Researcher: The target is the growth inhibitor PemK from Rhizobiaceae: MIRIERGSIYTVTAKGAYTGKPRPAIVLQTADLRLESIIVLPLTTDSVEESIVRVGIPPSASNGLRILSYAMCDKISTVPVANLKEKIGRIDDLELKKIEAALLTVLGFSD

The starting minibinder is: MKKIKLTKDESEKLDKALEKYKKLSKDPNVDEETIEERKALLIVAMEFIFGIPNAEEKIDEFVKR

Structure prediction before any mutation:
């Protein structure tokens, strides 16, 4: 059983674990005690897709990223907690607030 | 995090988002992954941005109406 805090970055095996290398994702829930699944937000280093809502996360000592990454706010998913492999770090509150604003934009709150 | 009281505007926008999700969840041309992604987005918004407890349960009840 893992104690997981919102804003943590973990490597995650999503979308059929047998084919994918673990990829970094931001945990969007605090998972404690009896949760079996958790909502995450995948990170990509690919800037080619200029999607409507992407939040850039520069590398830092606290977040553990190696290069500039982008939170794909329209690709949120729920994964089993067992799919979280290694904690890399944690984003700061400013980055989390930017992500929250982007998630609301995806929901249509900026129309 | 302290309890957050939704403004009238925020409440109306959330209702619109729930209605869009309800339509999406019943559209046979929309795959399950897309439906699950939008549900997860609503859960995070309701519980962690707006402080509304038991979001998944409330979303499921909304769809059944």
């Amino acid at each position: 059983m893992i104690r997981i805090e919102r804003g943590s970055i973990y490597t995650v095996t999503a979308k059929g674990a047998y084919t994918g290398k673990p990829r970094p994702a931001i945990v969007l829930q605090t998972a404690d005690l009896r949760l079996e699944s958790i909502i995450v937000l995948p990170l990509t280093t690919d800037s080619v897709e200029e999607s409507i809502v992407r939040v850039g996360i520069p590398p830092s000592a606290s977040n553990g990223l190696r290069i500039l990454s982008y939170a794909m706010c329209d690709k949120i998913s729920t994964v089993p907690v067992a799919n979280l492999k290694e904690k890399i770090g944690r984003i700061d509150d400013l980055e989390l607030k930017k992500i929250e604003a982007a998630l609301l934009t995806v929901l249509g709150f900026s129309d | 995090m302290k309890k957050i009281k939704l403004t009238k505007d925020e409440s109306e926008k959330l209702d619109k988002a729930l209605e869009k999700y309800k339509k999406l969840s019943k559209d046979p041309n929309v795959d399950e992954e897309t439906i699950e992604e939008r549900k997860a987005l609503l859960i995070v918004a309701m519980e962690f941005i707006f402080g509304i407890p038991n979001a998944e349960e409330k979303i499921d009840e909304f769809v059944k109406r």

Modeller: All structures and binding changes here are computed, not measured.

Researcher: Should a mutant with p.Leu14Phe and p.Leu41His bind worse than the starting design?

Modeller: Yes, far worse by prediction, with no reliable pose. The binder's Leu14, in helix 1, only grazes target Phe109, but its Leu41, in helix 2, nestles against target Ile76, Leu103, Val106 and Leu107. Polar histidine probably suits that greasy patch poorly.

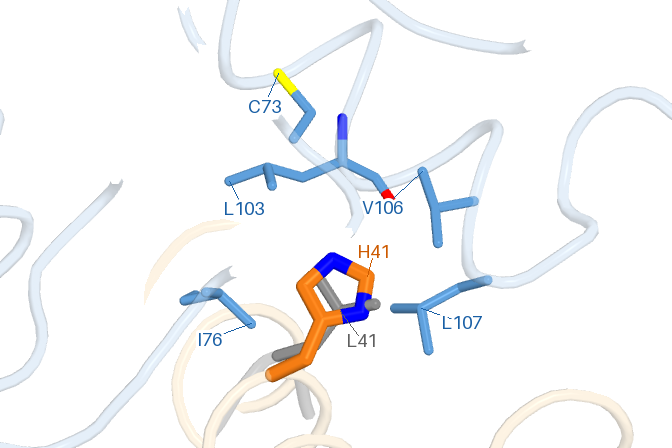
p.Leu41His overlaid on the parent pose near target Ile76 and Leu103, with the old side chain gray, the new orange and the target blue. Dashes in these pictures mark polar contacts in a single prediction; the description keeps to bonds found in a majority of the models.

Researcher: Is the p.Leu41Ile, p.Phe50Trp mutant a stronger or weaker binder?

Modeller: Much weaker, the model predicts, and its placement is uncertain. Isoleucine stays hydrophobic but branches closer to the backbone, while tryptophan enlarges a helix 2 ring resting on target Leu104 and Phe109. Either shape might fit badly.

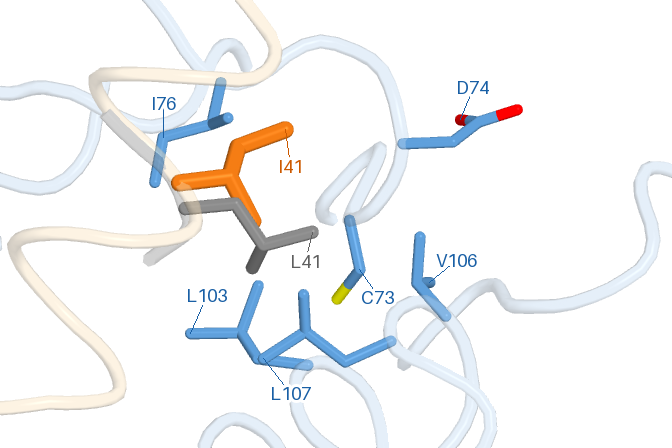
p.Leu41Ile overlaid on the parent pose near target Ile76 and Val106.

Researcher: Is binding diminished with p.Glu10Phe and p.Leu41Phe?

Modeller: Yes, sharply in the prediction, and no dependable complex emerges. The binder's Glu10 only brushes target Phe109, so I suspect position 41 again, where the patch may need leucine's particular shape.

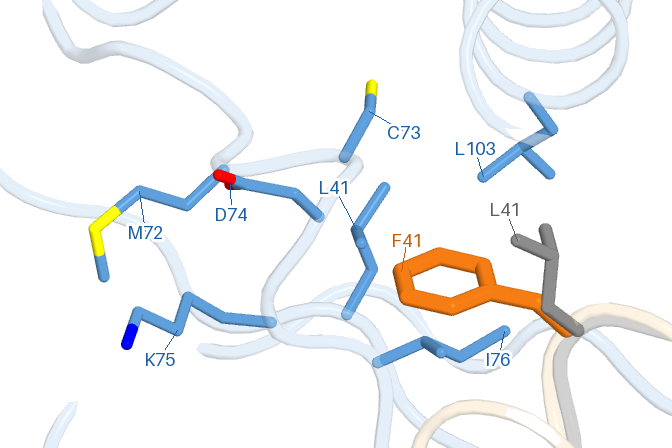
p.Leu41Phe overlaid on the parent pose near target Ile76 and Leu103.

Researcher: Do p.Glu33Ile and p.Phe50Tyr impair binding?

Modeller: Yes, predicted binding is severely impaired, with no trustworthy pose. The binder's Glu33 has no lasting target contact, and tyrosine adds a hydroxyl near hydrophobic target Leu104 and Phe109. The cause is unclear.

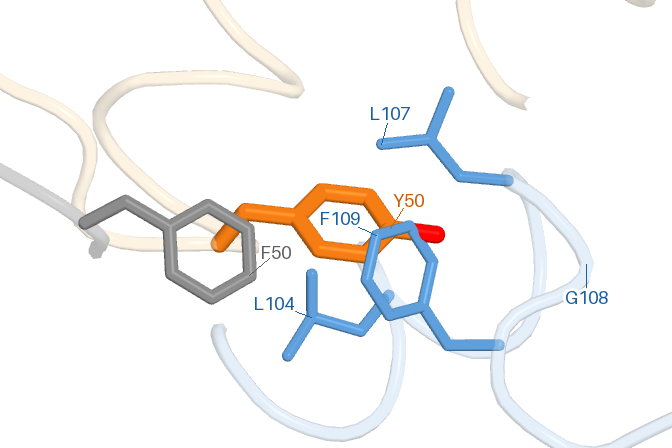
p.Phe50Tyr overlaid on the parent pose near target Leu104 and Phe109.

Researcher: If the binder carried p.Ala17Tyr and p.Glu33Arg, would binding get stronger?

Modeller: No, it is expected to weaken greatly, and the docking is uncertain. The binder's Ala17, in helix 1, lies just within reach of target Leu107, perhaps leaving no room for a ring. The charge reversal could also contribute.

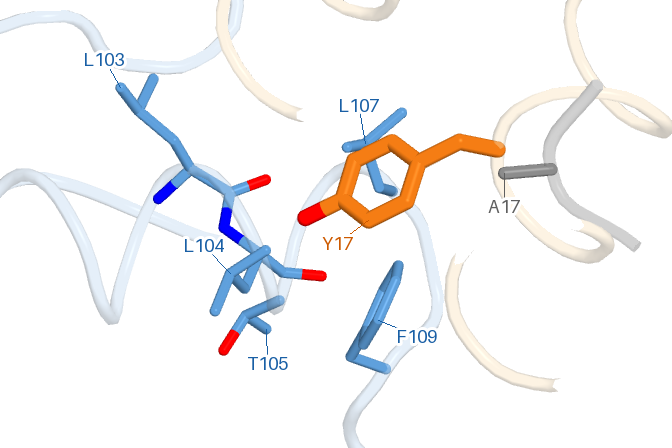
p.Ala17Tyr overlaid on the parent pose near target Leu107 and Phe109.

Researcher: Are p.Glu37Arg and p.Leu42Val deleterious?

Modeller: No, the pair is predicted to be neutral, so the parent sequence stays. In helix 2, Glu37 leans on target Ile76; arginine also reaches Lys75 and hydrogen-bonds to Ile76's backbone. Binder Arg38 gains packing and a backbone bond at target Leu107, but the shorter Val42 nearly loses that residue. Gains and losses may cancel.

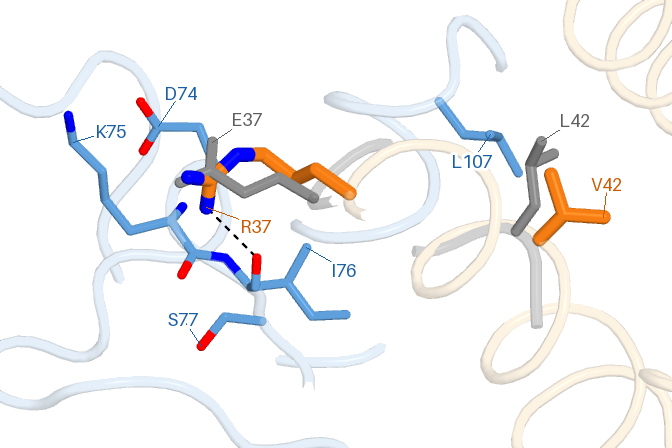
p.Glu37Arg and p.Leu42Val with target Lys75, Ile76 and Leu107.

Researcher: Should p.Lys13Arg with p.Arg38His bind worse than the parent sequence?

Modeller: Yes, far worse in the model, which cannot place it reliably. The binder's Lys13 lies against target Phe109 and bonds to its backbone, while its Arg38 skims target Val106 and Leu107. Arginine's broader tip or histidine's shorter reach could be responsible.

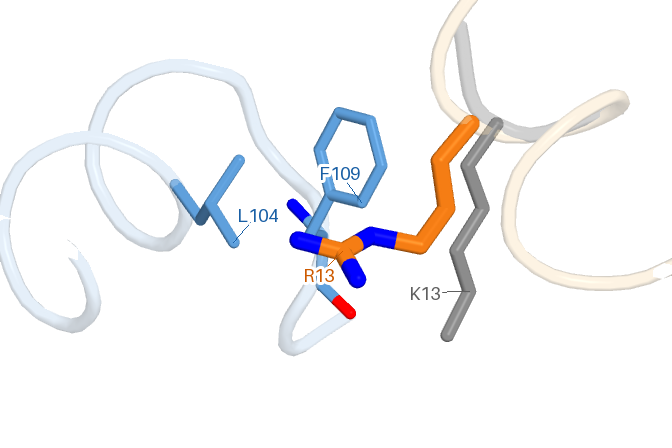
p.Lys13Arg overlaid on the parent pose near target Leu104 and Phe109.

Researcher: Is the p.Ala45Val, p.Phe48Tyr mutant stronger or weaker?

Modeller: Stronger by prediction, and it becomes the parent sequence. Both sit in helix 2. Valine fills out against target Leu104 and Leu107, which alanine hardly reaches. Tyrosine keeps the ring's contacts with target Arg6 and Gln29 and adds a hydrogen bond to Thr30's backbone. Either could provide the gain.

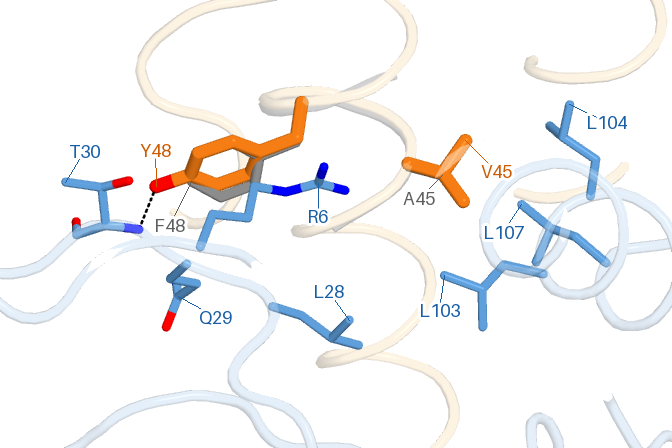
p.Ala45Val and p.Phe48Tyr with target Arg6, Gln29, Thr30, Leu104 and Leu107.

Researcher: Is binding diminished with p.Glu37Gln and p.Tyr48His?

Modeller: No, predicted binding is about level, and the parent sequence stands. Glutamine, like glutamate in this parent, only skirts target Asp74 and Ile76. Histidine still rests on target Arg6 and Gln29 without the Thr30 bond, suggesting that bond is dispensable.

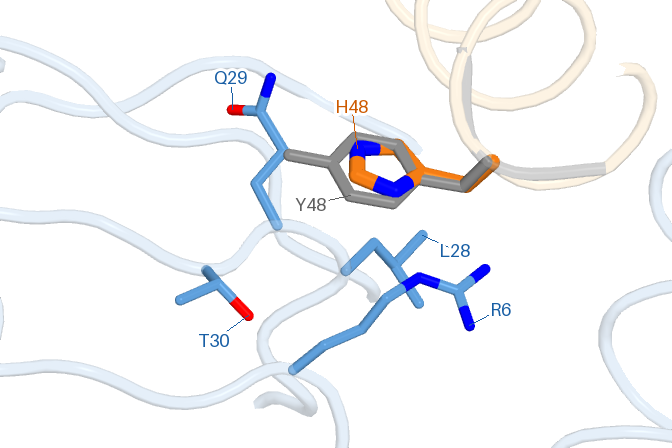
p.Tyr48His with target Arg6, Gln29 and Thr30.

Researcher: Do p.Tyr48Phe and p.Phe50Tyr impair binding?

Modeller: Yes, the model predicts weaker binding. The binder's Phe48 keeps target Arg6 but loses Gln29 and Thr30, while its Tyr50 retains target Leu104 and Phe109. A ring with a polar group may suit position 48 better, though Tyr50's hydroxyl could also cost something.

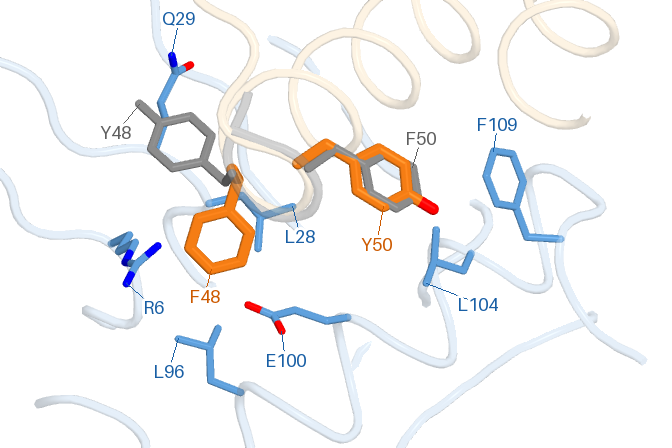
p.Tyr48Phe and p.Phe50Tyr with target Arg6, Gln29, Leu104 and Phe109.

Researcher: Would p.Glu37Arg with p.Ile49Gln strengthen binding?

Modeller: Yes, greatly in the prediction, making this the new parent sequence. Arginine turns a glancing contact into packing and backbone hydrogen bonds with target Lys75 and Ile76. In helix 2, Ile49 touches target Glu100 and Leu104; glutamine gives up Leu104 but bonds to Glu100's backbone. Binder Arg38 also bonds to target Val106's backbone. These donors plausibly satisfy exposed carbonyls, but neither replacement can take sole credit.

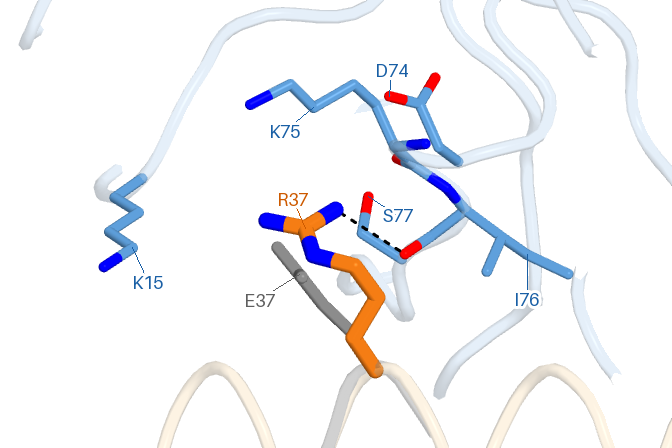
p.Glu37Arg with target Asp74, Lys75 and Ile76.

Researcher: Are p.Leu42Phe and p.Gln49Tyr deleterious?

Modeller: Yes, strongly so in the model. Phe42 still meets target Leu107, and Tyr49 touches target Glu100 and Leu104 but loses the backbone bond. Although binder Leu14 gains target Phe109, binder Ala17 and Val45 lose Leu107 and Leu104 respectively. The bulky rings may shift the helices.

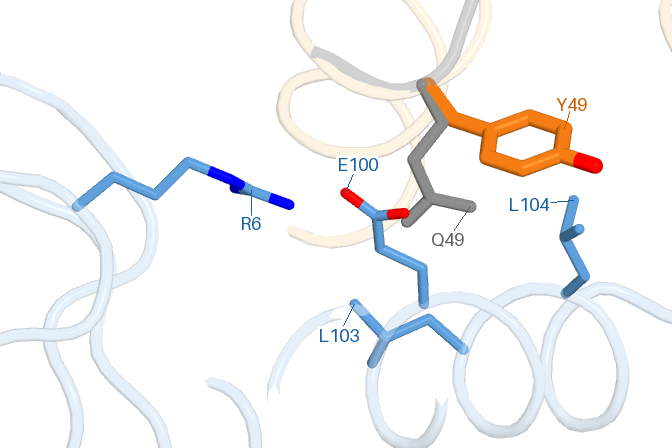
p.Gln49Tyr with target Glu100 and Leu104.

Researcher: Should p.Tyr48Asn with p.Phe50Leu bind worse?

Modeller: Yes, far worse by prediction, with no convincing pose. The binder loses the rings facing target Arg6 and Gln29, and Leu104 and Phe109. Smaller side chains probably cover those surfaces poorly.

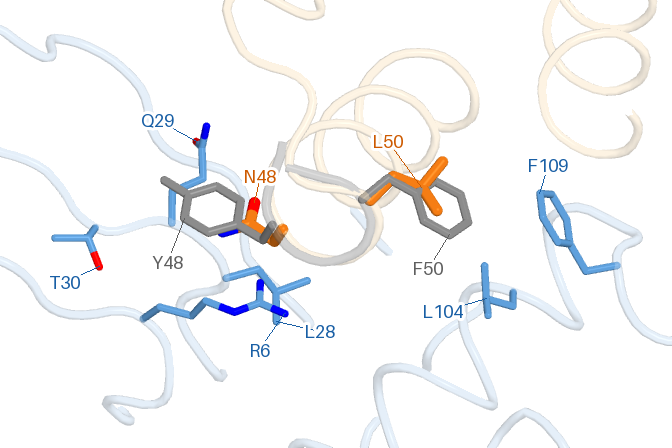
p.Tyr48Asn and p.Phe50Leu overlaid on the parent pose near target Arg6 and Phe109.

Researcher: Is the p.Arg38Trp, p.Leu41Lys mutant stronger or weaker?

Modeller: Much weaker in the model, and its position is unresolved. Lysine would bring charge into the hydrophobic patch around target Leu103, while tryptophan is unlikely to reproduce arginine's bond to target Val106.

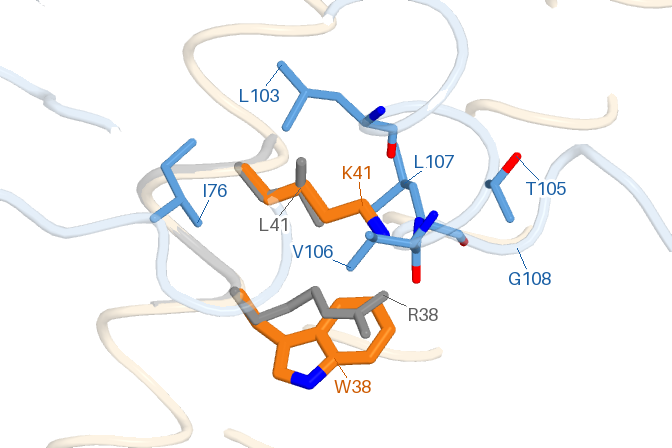
p.Arg38Trp and p.Leu41Lys overlaid on the parent pose near target Leu103 and Val106.

Researcher: Is binding diminished with p.Glu10Lys and p.Ala17Pro?

Modeller: Yes, predicted binding falls steeply, without a reliable complex. The binder's Ala17 now rests on target Leu107, and proline probably disrupts helix 1 there. Reversing the charge at the peripheral position 10 may matter too.

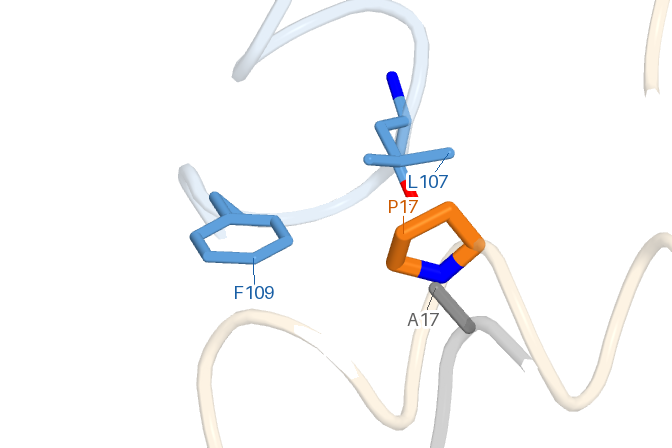
p.Ala17Pro overlaid on the parent pose near target Leu107 and Phe109.

Researcher: Do p.Arg38Lys and p.Ala40Val impair binding?

Modeller: Yes, severely by prediction, leaving the pose in doubt. The binder's Ala40, in helix 2, sits against target Ile39, where valine may be too large. Lysine keeps the charge but may miss arginine's bond to target Val106.

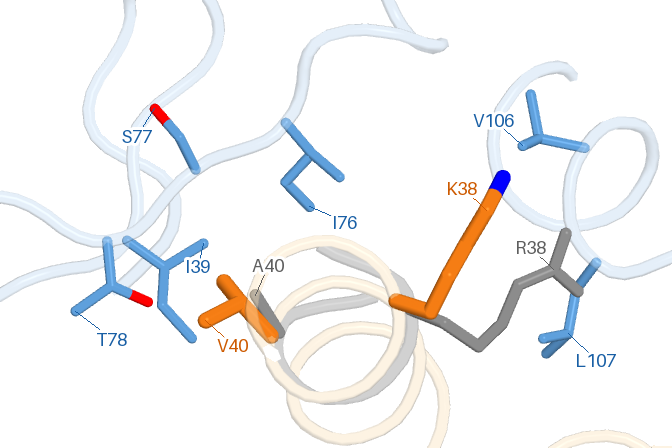
p.Arg38Lys and p.Ala40Val overlaid on the parent pose near target Ile39 and Val106.

Researcher: Would p.Lys13Val with p.Gln49Leu strengthen binding?

Modeller: No, it is expected to weaken greatly. Valine loses target Phe109 and only grazes Leu107. Leucine touches target Glu100 and Leu104 but has no side-chain donor. Binder Arg38's new bond to target Leu107's backbone apparently cannot offset those lost at Phe109 and Glu100.

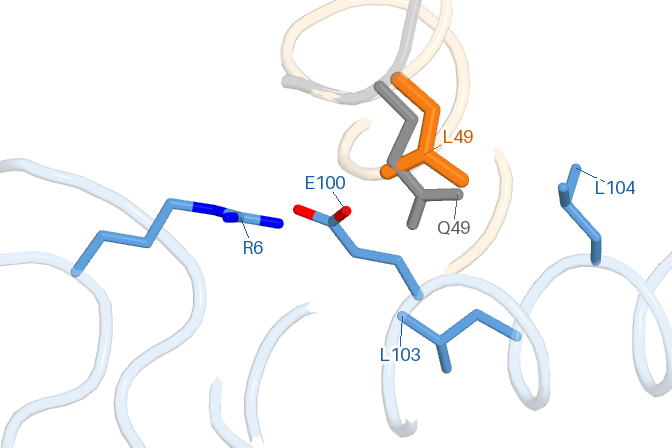
p.Gln49Leu with target Glu100 and Leu104.

Researcher: Are p.Glu33Leu and p.Arg37Lys deleterious?

Modeller: Yes, predicted binding is weaker. Binder position 33 still makes no persistent contact, while lysine only brushes target Asp74 and Ile76, losing the bonds to Lys75 and Ile76. Arginine's forked hydrogen-bonding tip seems to matter beyond its charge.

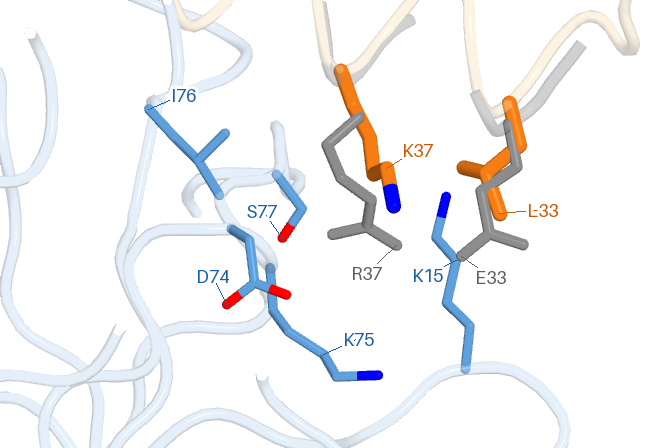
p.Glu33Leu and p.Arg37Lys with target Asp74, Lys75 and Ile76.

Researcher: Should p.Leu14Ala with p.Leu42Lys bind worse?

Modeller: Yes, far worse by prediction, with no dependable placement. Lysine puts a charge where the binder meets hydrophobic target Leu107. Binder Leu14 hardly reaches the target, so shrinking it might instead loosen the binder's own fold.

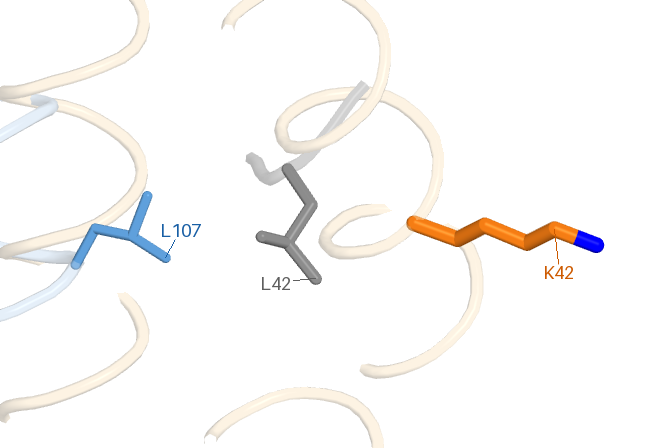
p.Leu42Lys overlaid on the parent pose near target Leu107.

Researcher: Which design is best overall?

Modeller: The one carrying p.Glu37Arg, p.Ala45Val, p.Phe48Tyr and p.Ile49Gln. It has a confidently modelled interface and is predicted to bind far better than the start: MKKIKLTKDESEKLDKALEKYKKLSKDPNVDEETIERRKALLIVVMEYQFGIPNAEEKIDEFVKR

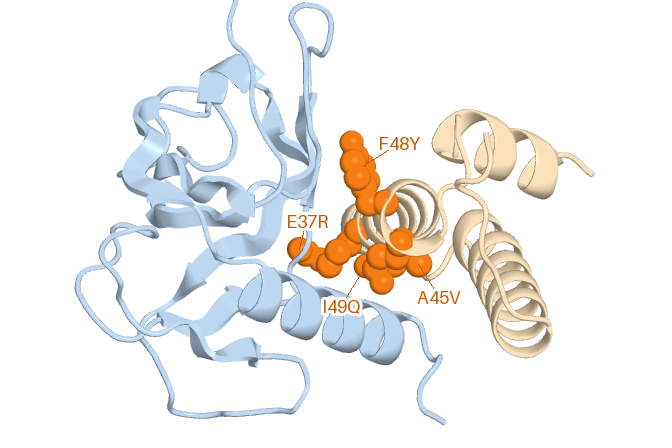
The final complex, with the target pale blue, the binder pale orange and changed side chains as orange spheres.

Researcher: What does this target want from a binder?

Modeller: The predictions favor a closely fitted hydrophobic face on helix 2. Binder Leu41 sits against target Ile76, Leu103, Val106 and Leu107, flanked by Leu42 on Leu107, Val45 on Leu104 and Leu107, and Phe50 on Leu104 and Phe109. Binder Ala40, Ile43 and Val44 cover target Ile39.

Around that face, they favor hydrogen bonds to the target's backbone: binder Lys13 to Phe109, Arg37 to Lys75 and Ile76, Arg38 to Val106, and Gln49 to Glu100. Binder position 48 suits a ring with a polar group, facing target Arg6 and Gln29.

They disfavor replacing binder Leu41, adding bulk at 17 or 40, putting charge in the hydrophobic face or proline in helix 1, and giving up the donors at 13, 37, 38 and 49. Since replacements come in pairs, each preference remains an inference.